The binder covers a mixed surface on its target, an Activator of Hsp90 ATPase homologue 1/2-like C-terminal domain-containing protein from Actinomycetes. A target helix presents small and nonpolar residues, aromatic side chains and exposed backbone lie beside it, and loops rich in aspartate, glutamate and arginine border the site.

Target sequence: MSAGNTITLDGRPALQFERHLKHSREKVWLAVTDPEHLSHWYPLRVTELEPRAGGRIMFDDGEGTIYTATITHFDPPRLFAFDEHDPEGREREYDDHLRIELHDEGAGCRLVFTHVMTDPSIADGVFKGWTACLDALVTQLDTTE

The starting design is a helical minibinder of 93 residues: NRRAIELLRRYSAALIDALRREPIDPDTVAPYVFKFLYVVRDDIDDPDARALAYLFLDKVEEVQDLPPDDPRRARVLAEAREVARRLFDRLER

In silico complex, binder last:
Amino acid sequence: MSAGNTITLDGRPALQFERHLKHSREKVWLAVTDPEHLSHWYPLRVTELEPRAGGRIMFDDGEGTIYTATITHFDPPRLFAFDEHDPEGREREYDDHLRIELHDEGAGCRLVFTHVMTDPSIADGVFKGWTACLDALVTQLDTTE
Amino acid sequence: NRRAIELLRRYSAALIDALRREPIDPDTVAPYVFKFLYVVRDDIDDPDARALAYLFLDKVEEVQDLPPDDPRRARVLAEAREVARRLFDRLER
Repeated sequence: MSAGNTITLDGRPALQFERHLKHSREKVWLAVTDPEHLSHWYPLRVTELEPRAGGRIMFDDGEGTIYTATITHFDPPRLFAFDEHDPEGREREYDDHLRIELHDEGAGCRLVFTHVMTDPSIADGVFKGWTACLDALVTQLDTTE
Repeated sequence: NRRAIELLRRYSAALIDALRREPIDPDTVAPYVFKFLYVVRDDIDDPDARALAYLFLDKVEEVQDLPPDDPRRARVLAEAREVARRLFDRLER
């Protein structure tokens, strides 16, 4: 299996993406933390997001499965991270972890998106999926004020 | 397990339908790729079935990478359908 951009973070397999955006961190922050904005680019519809560490996120896959996550970091406008929980409640050593970092870069920002994976065997598909989603995020940002 | 197979059938059918469109909308394809992969991650332990699932998604990618009017798209899409058939034959044994 070829994973392309797979890296290791704290001994765990991860994918990391970088986007150089012409938009301020504040504008990008809204796009990555507000449920309405998230639902335009994130692969599942976000139905609830409690914007604080320890807060809950709820996702709806439209097919009868509700996914949940717990926010681990919420430091506007710099850092948003969460653990995605197993919808069946199965015991695992760790959960898939999503992390979005925004760094000032001139008048714009540099977005770093990280997915720490529980199953690296699907890494190629996950990489392609996030590539498409992040491209949709950039398009959304470019077409709004 | 029966639920997982039902979901994979729905997601693979949705992917094939999305790939028939001109042009292909990547924003339609990506959510179904994630949904398909999450079922494989969580519910499919059979390594041969997982290999067929990955091959199906490789074909999905191959169709997406072809230019909009490329005559090869129909052939690669037919290959994706055949891989899906093999996957479900395996899962339903």

The binder's second helix lies across the site, with F34, L37 and Y38 against nonpolar and aromatic groups and R41, D42 and D43 among charged loop residues. Its first helix meets the loop around target E63, and its third runs past target S121 and K128. All structures and effects described here come from computational prediction, and none has been confirmed by experiment. Each variant is compared with the parent sequence, meaning the best design up to that point.

L7K, in the first helix, comes out ahead in the prediction. The leucine only grazes target E63, whereas the lysine donates a hydrogen bond to target T65, and binder F34 gains contact with target C133. A long, positive side chain probably suits this acidic loop better than a hydrocarbon does. K7 enters the parent sequence.

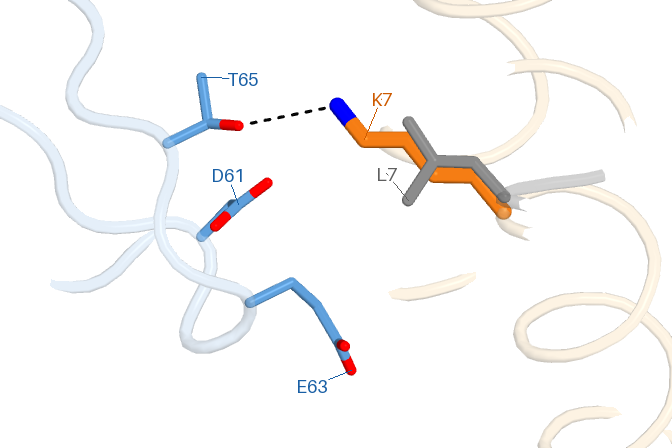
L7K is shown with the old side chain in gray, the new one in orange, and target D61, E63 and T65 in blue. In every panel, a dashed line is a polar contact in that particular model; some don't hold up in repeat predictions, and the text doesn't count them.

With K7N, predicted affinity falls. The binder can no longer be placed reliably, so what replaces the lysine's bond to target T65 is unknown. Asparagine can form hydrogen bonds too, but may lack the necessary reach or charge.

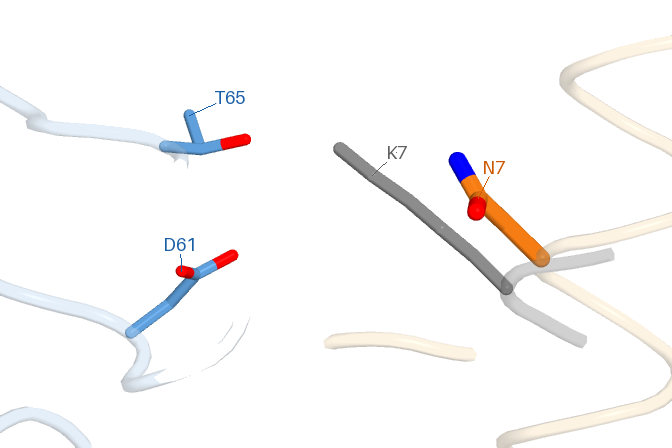
K7N is shown beside target D61 and T65.

K7D also weakens the modelled interaction and leaves the binding geometry uncertain. A plausible reading is that aspartate gives up the bond to target T65 while bringing negative charge toward target D61 and E63. Lysine stays.

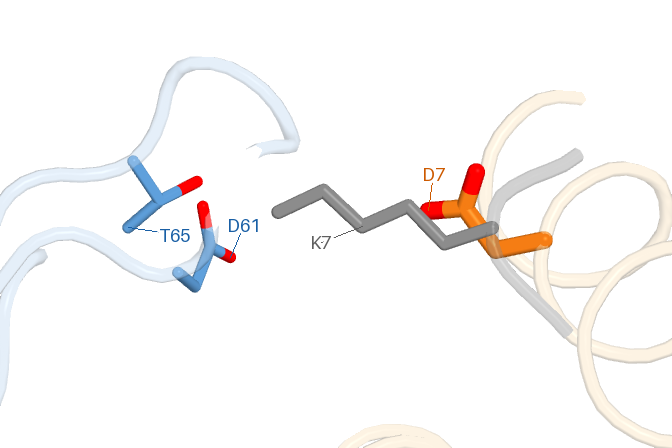
K7D is shown with target D61 and T65.

P31R, in the second helix, raises predicted affinity. Both residues rest against target P43, but arginine also forms hydrogen bonds to the backbone of target S39, H40 and Y42. Its guanidinium group is a good partner for exposed carbonyls, and removing a proline may also help the helix. R31 is carried forward.

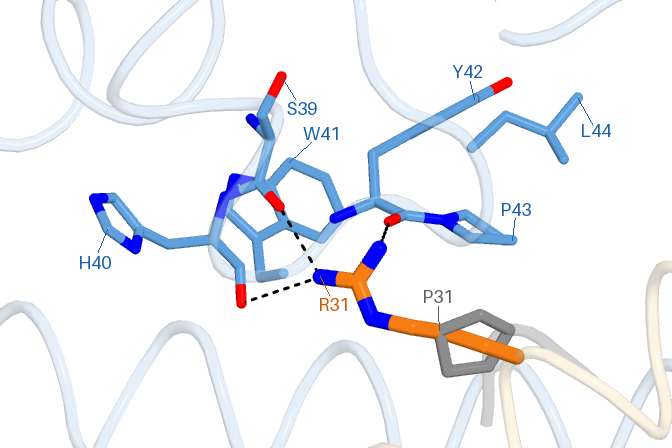
P31R is shown against the target segment from S39 to L44.

P26R, near the start of the same helix, comes out behind in the prediction. The proline makes glancing contact with target A132, and the arginine finds no lasting partner. Proline often fits the first turn of a helix, so the mutation may sacrifice local structure for no return. P26 remains.

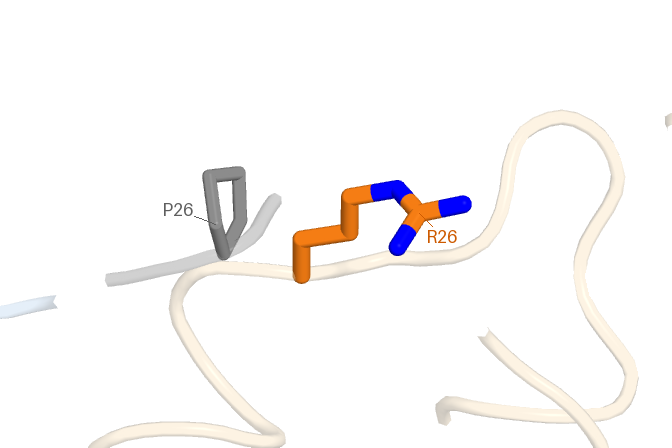
P26R is shown with no target residue near enough to be drawn.

R41D, toward the other end of the second helix, makes the modelled interaction much weaker. Although close to the like charge of target R92, the arginine forms a salt bridge with target D96 and lies against target D119 and I122. No dependable arrangement emerges for the variant. The likely cause is that a short carboxylate loses this packing and repels the nearby aspartates, and the parent sequence keeps R41.

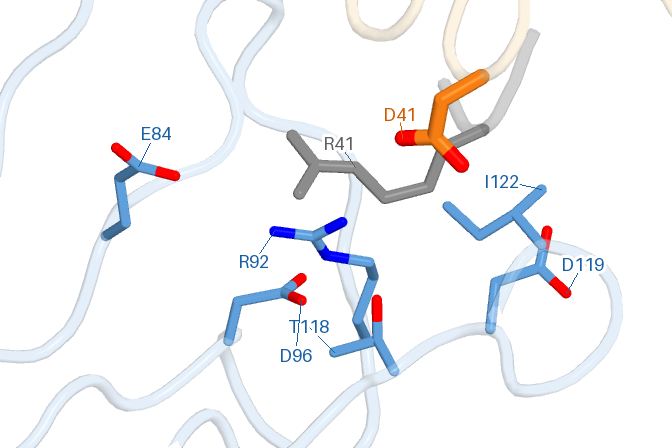
R41D is shown among target E84, R92, D96, T118, D119 and I122.

D27R+E61Y, which alters the second and third helices, comes out far ahead in the prediction. Binder D27 only brushes target A132 and A136, while R27 lies against target W41 and A136 and bonds to the backbone of target Y42. Binder E61 pairs with target K128 but sits near the like charge of target D124. Y61 keeps the packing with target K128, adds packing with G125, and forms hydrogen bonds to the target backbone at G125 and G129.

Binder A30 and V33 also settle against those glycines, although binder R31 loses its backbone bonds. A closer fit along the target helix may explain the gain, but this variant cannot divide the credit between the mutations. Both join the parent sequence.

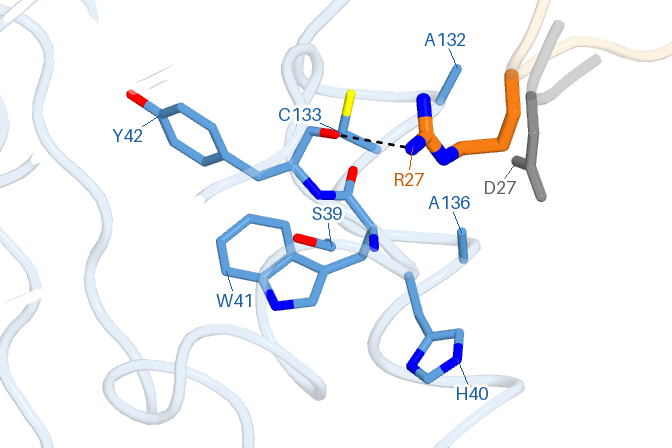
D27R is shown with target S39 to Y42, A132, C133 and A136.

Predicted affinity falls with L37M, in the middle of the second helix. Methionine keeps the leucine's contacts with target I122 and G125 and adds V126, while binder R27 reaches target H40. These contacts do not explain the loss, though ordering a more flexible side chain may carry a cost. Leucine is retained.

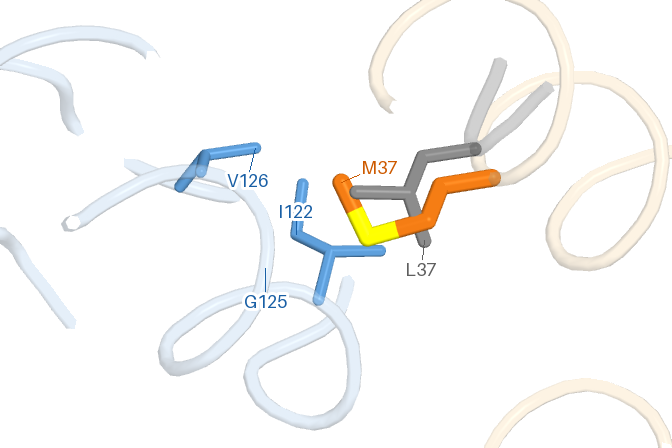
L37M is shown facing target I122, G125 and V126.

Y61T lowers predicted affinity sharply. Threonine scarcely reaches target K128 and makes none of the tyrosine's bonds to the target backbone. Binder V33 leaves target G125, and binder Y54 trades its hydrogen bond with target S121 for contact with I122. The short, branched residue seems unable to span the gap to the target helix, so Y61 stays.

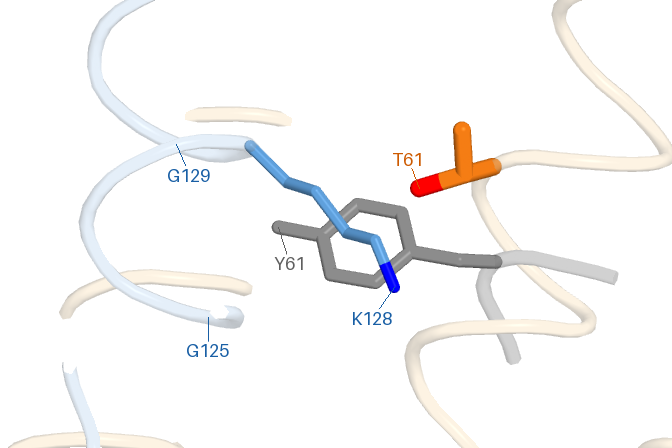
Y61T is shown with target G125, K128 and G129.

R41H+D43Y comes out behind in the prediction. Histidine still touches target D119 but loses the salt bridge to D96 and the contact with I122. At binder position 43, a hydrogen bond to target E88 replaces the salt bridge to target R90. Binder R27, R31 and D42 gain packing, while binder K7 and V33 lose their contacts with target T65 and G125, respectively. The lost charge pairs may be responsible, though neither mutation is tested alone. Neither is kept.

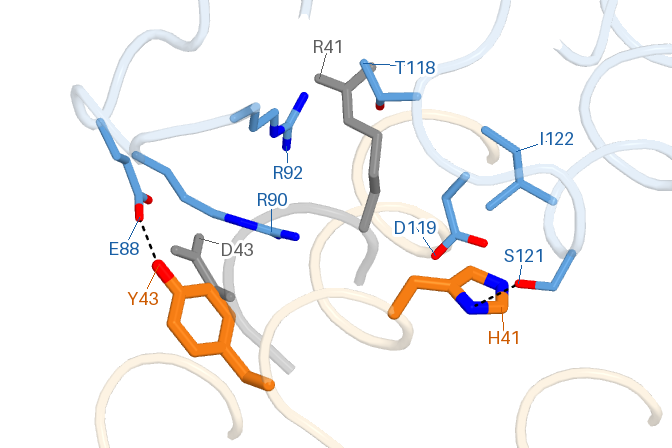
R41H+D43Y is shown with target residues including E88, R90, R92, D119 and I122.

The modelled interaction gets weaker with F34Y, at the center of the interface. The ring still meets target P43, V126 and W130 but no longer G129. Binder Y61 also loses its bond to that glycine, and binder K7 its bond to target T65. The added hydroxyl gains no hydrogen bond to the target and is probably awkward to bury in this nonpolar patch. F34 remains.

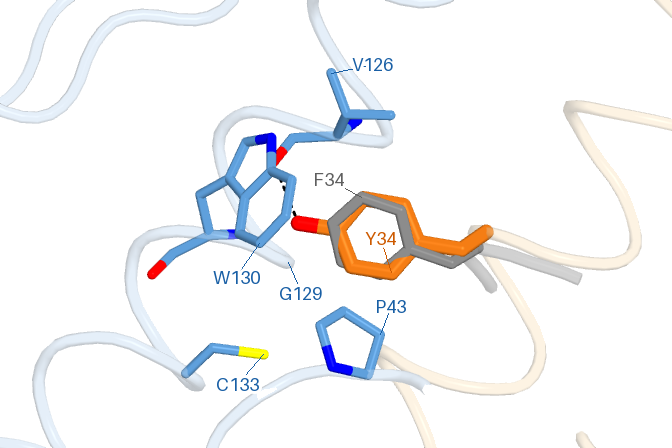
F34Y is shown among target P43, V126, G129, W130 and C133.

Y61K puts the design far behind in the prediction. Lysine holds no persistent contact where tyrosine engages target G125, K128 and G129. Some contacts form elsewhere, but binder A30 leaves target G129, and binder K7 and R27 lose their hydrogen bonds. A flexible cation next to target K128 appears a poor substitute for the ring, and the parent sequence is unchanged.

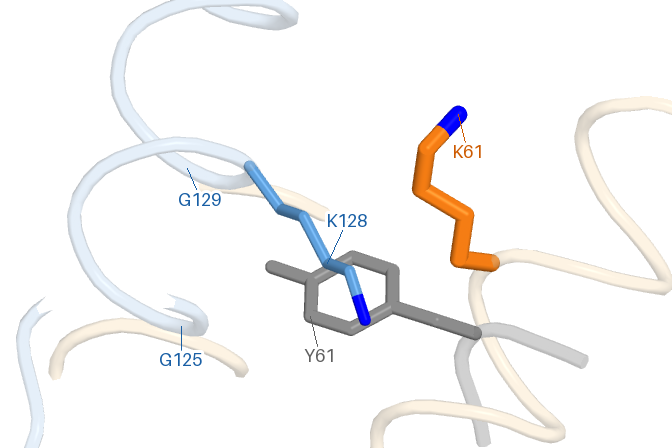
Y61K is shown beside target G125, K128 and G129.

D42R reverses a charge late in the second helix, and predicted affinity falls. Aspartate pairs with target R92 while sitting near target D86. Arginine pairs with D86 instead, touches target P87 and preserves the backbone hydrogen bond with target R90. The new contacts look reasonable and do not account for the result, although added positive charge near the target's arginines may be unfavorable. D42 stays.

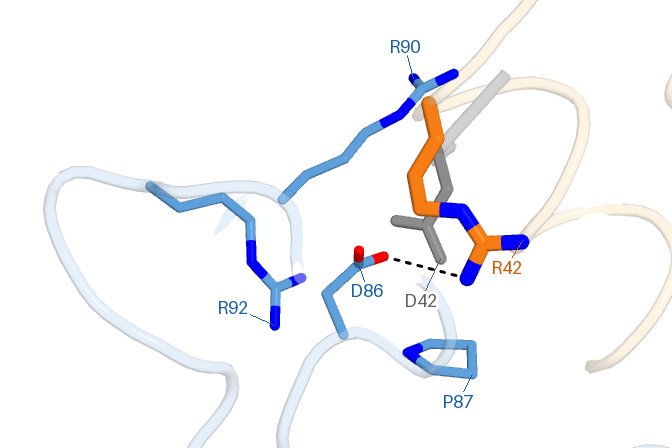
D42R is shown with target D86, P87, R90 and R92.

With R27L, the modelled interaction gets stronger. Leucine gives up the bond to the backbone of target Y42, keeps contact with target W41 and A136, and adds C133. Binder R31 regains its bonds to target S39 and Y42, although binder V33 and Y61 lose some contact with the target's glycines. This suggests a division of labor, in which leucine covers the nonpolar patch and leaves the adjacent backbone to R31. L27 is carried forward.

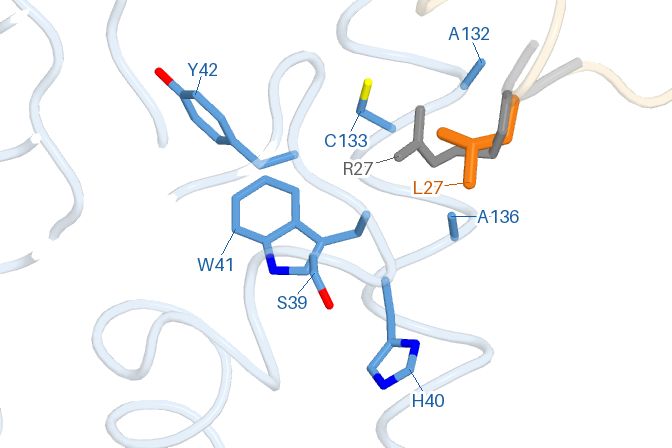
R27L is shown with target S39 to Y42, A132, C133 and A136.

D43E comes out about level in the prediction. The longer side chain loses the salt bridge to target R90 and approaches the like charge of target E88. Meanwhile binder D42 meets target P87 and binder Y61 recovers its bond to target G129. These shifts may cancel, or the salt bridge may contribute little. The parent sequence keeps D43.

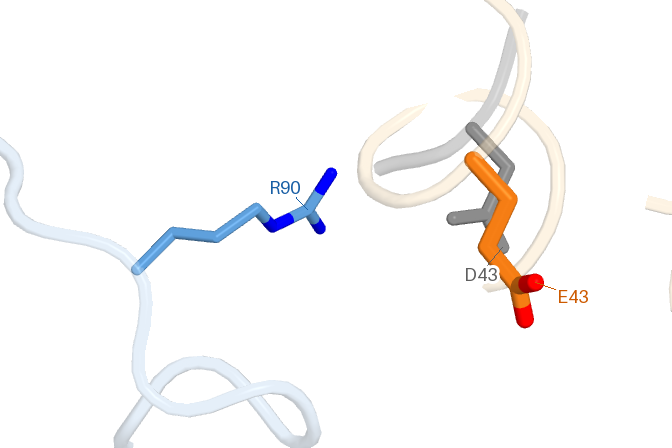
D43E is shown beside target R90.

P26W+L27Q lowers predicted affinity. Where proline only skims target A132, tryptophan covers it along with W41, C133 and A136, the target patch previously held by binder L27. Glutamine bonds to the backbone of target S39 and Y42, while binder F34 loses contact with target C133 and binder R10 its packing with target E63. The pair may largely duplicate what L27 and R31 already supply, but their effects cannot be separated. Both are set aside.

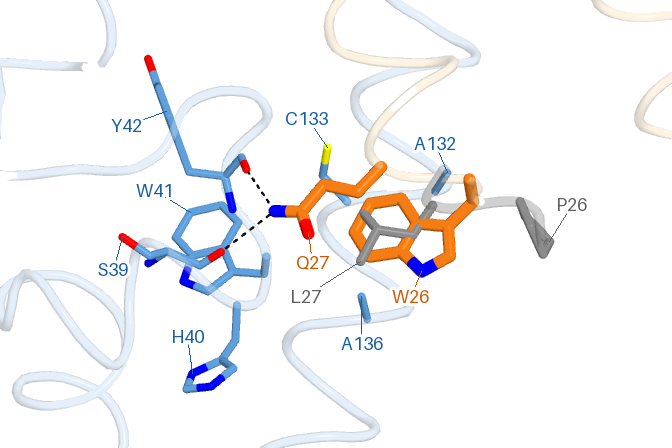
P26W+L27Q is shown with target S39 to Y42, A132, C133 and A136.

Y61K, now made in the parent sequence carrying L27, again comes out behind in the prediction, though less severely. Lysine rests against target D124 but loses the tyrosine's bond to target G125 and its packing with K128. Binder Q64 takes up contact with target K128, while binder L27 and F34 lose target W41 and C133, respectively. The new contacts seem to compensate only in part, and tyrosine is retained.

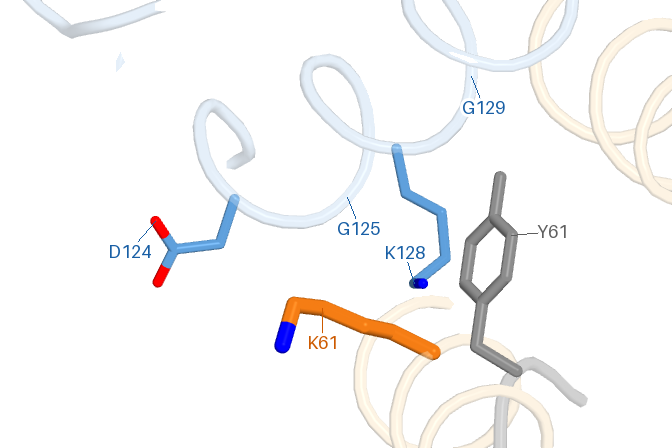
Y61K is shown with target D124, G125, K128 and G129.

The best design of the series carries L7K+D27L+P31R+E61Y relative to the start. It comes out far ahead of the starting design in the prediction, and its interface is modelled with confidence.

Final sequence: NRRAIEKLRRYSAALIDALRREPIDPLTVARYVFKFLYVVRDDIDDPDARALAYLFLDKVYEVQDLPPDDPRRARVLAEAREVARRLFDRLER

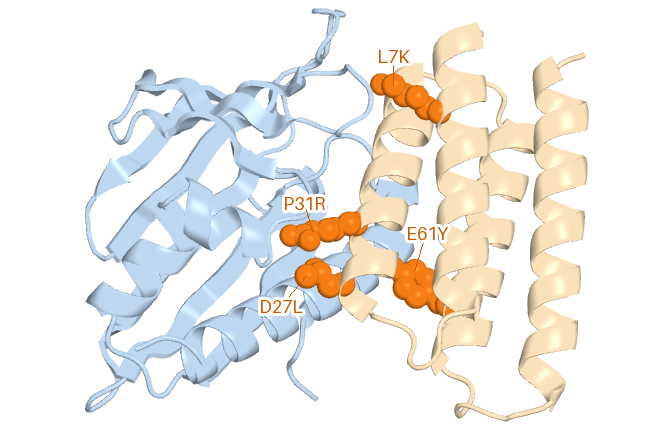
The final complex is shown with the target in pale blue, the binder in pale orange, and the side chains that differ from the start as orange spheres.

On this target, the predictions favor a nonpolar center on the binder's second helix: leucine at 27 against target W41, C133 and A136, phenylalanine at 34 against target P43, V126 and W130, and leucine at 37 against target I122 and G125. Beside these, they favor side chains long enough to bond to exposed backbone, with arginine at 31 reaching target S39 and Y42, and tyrosine at 61 reaching target G125 while lying against K128. At the loops, the preferred residues are lysine at 7 for target D61 and T65, arginine at 41 for target D96, and aspartate at 42 for target R92. Binder position 43 accepts either acidic residue, and no tested variant replacing proline at 26 improves on it.

The largest predicted losses come from aspartate at binder position 41 and from threonine or lysine at 61. The predictions also disfavor short polar or acidic residues at 7, a ring hydroxyl at 34, methionine at 37 and arginine at 42. The last two touch more of the target than the residues they replace, so extra contact alone is an unreliable guide to predicted affinity.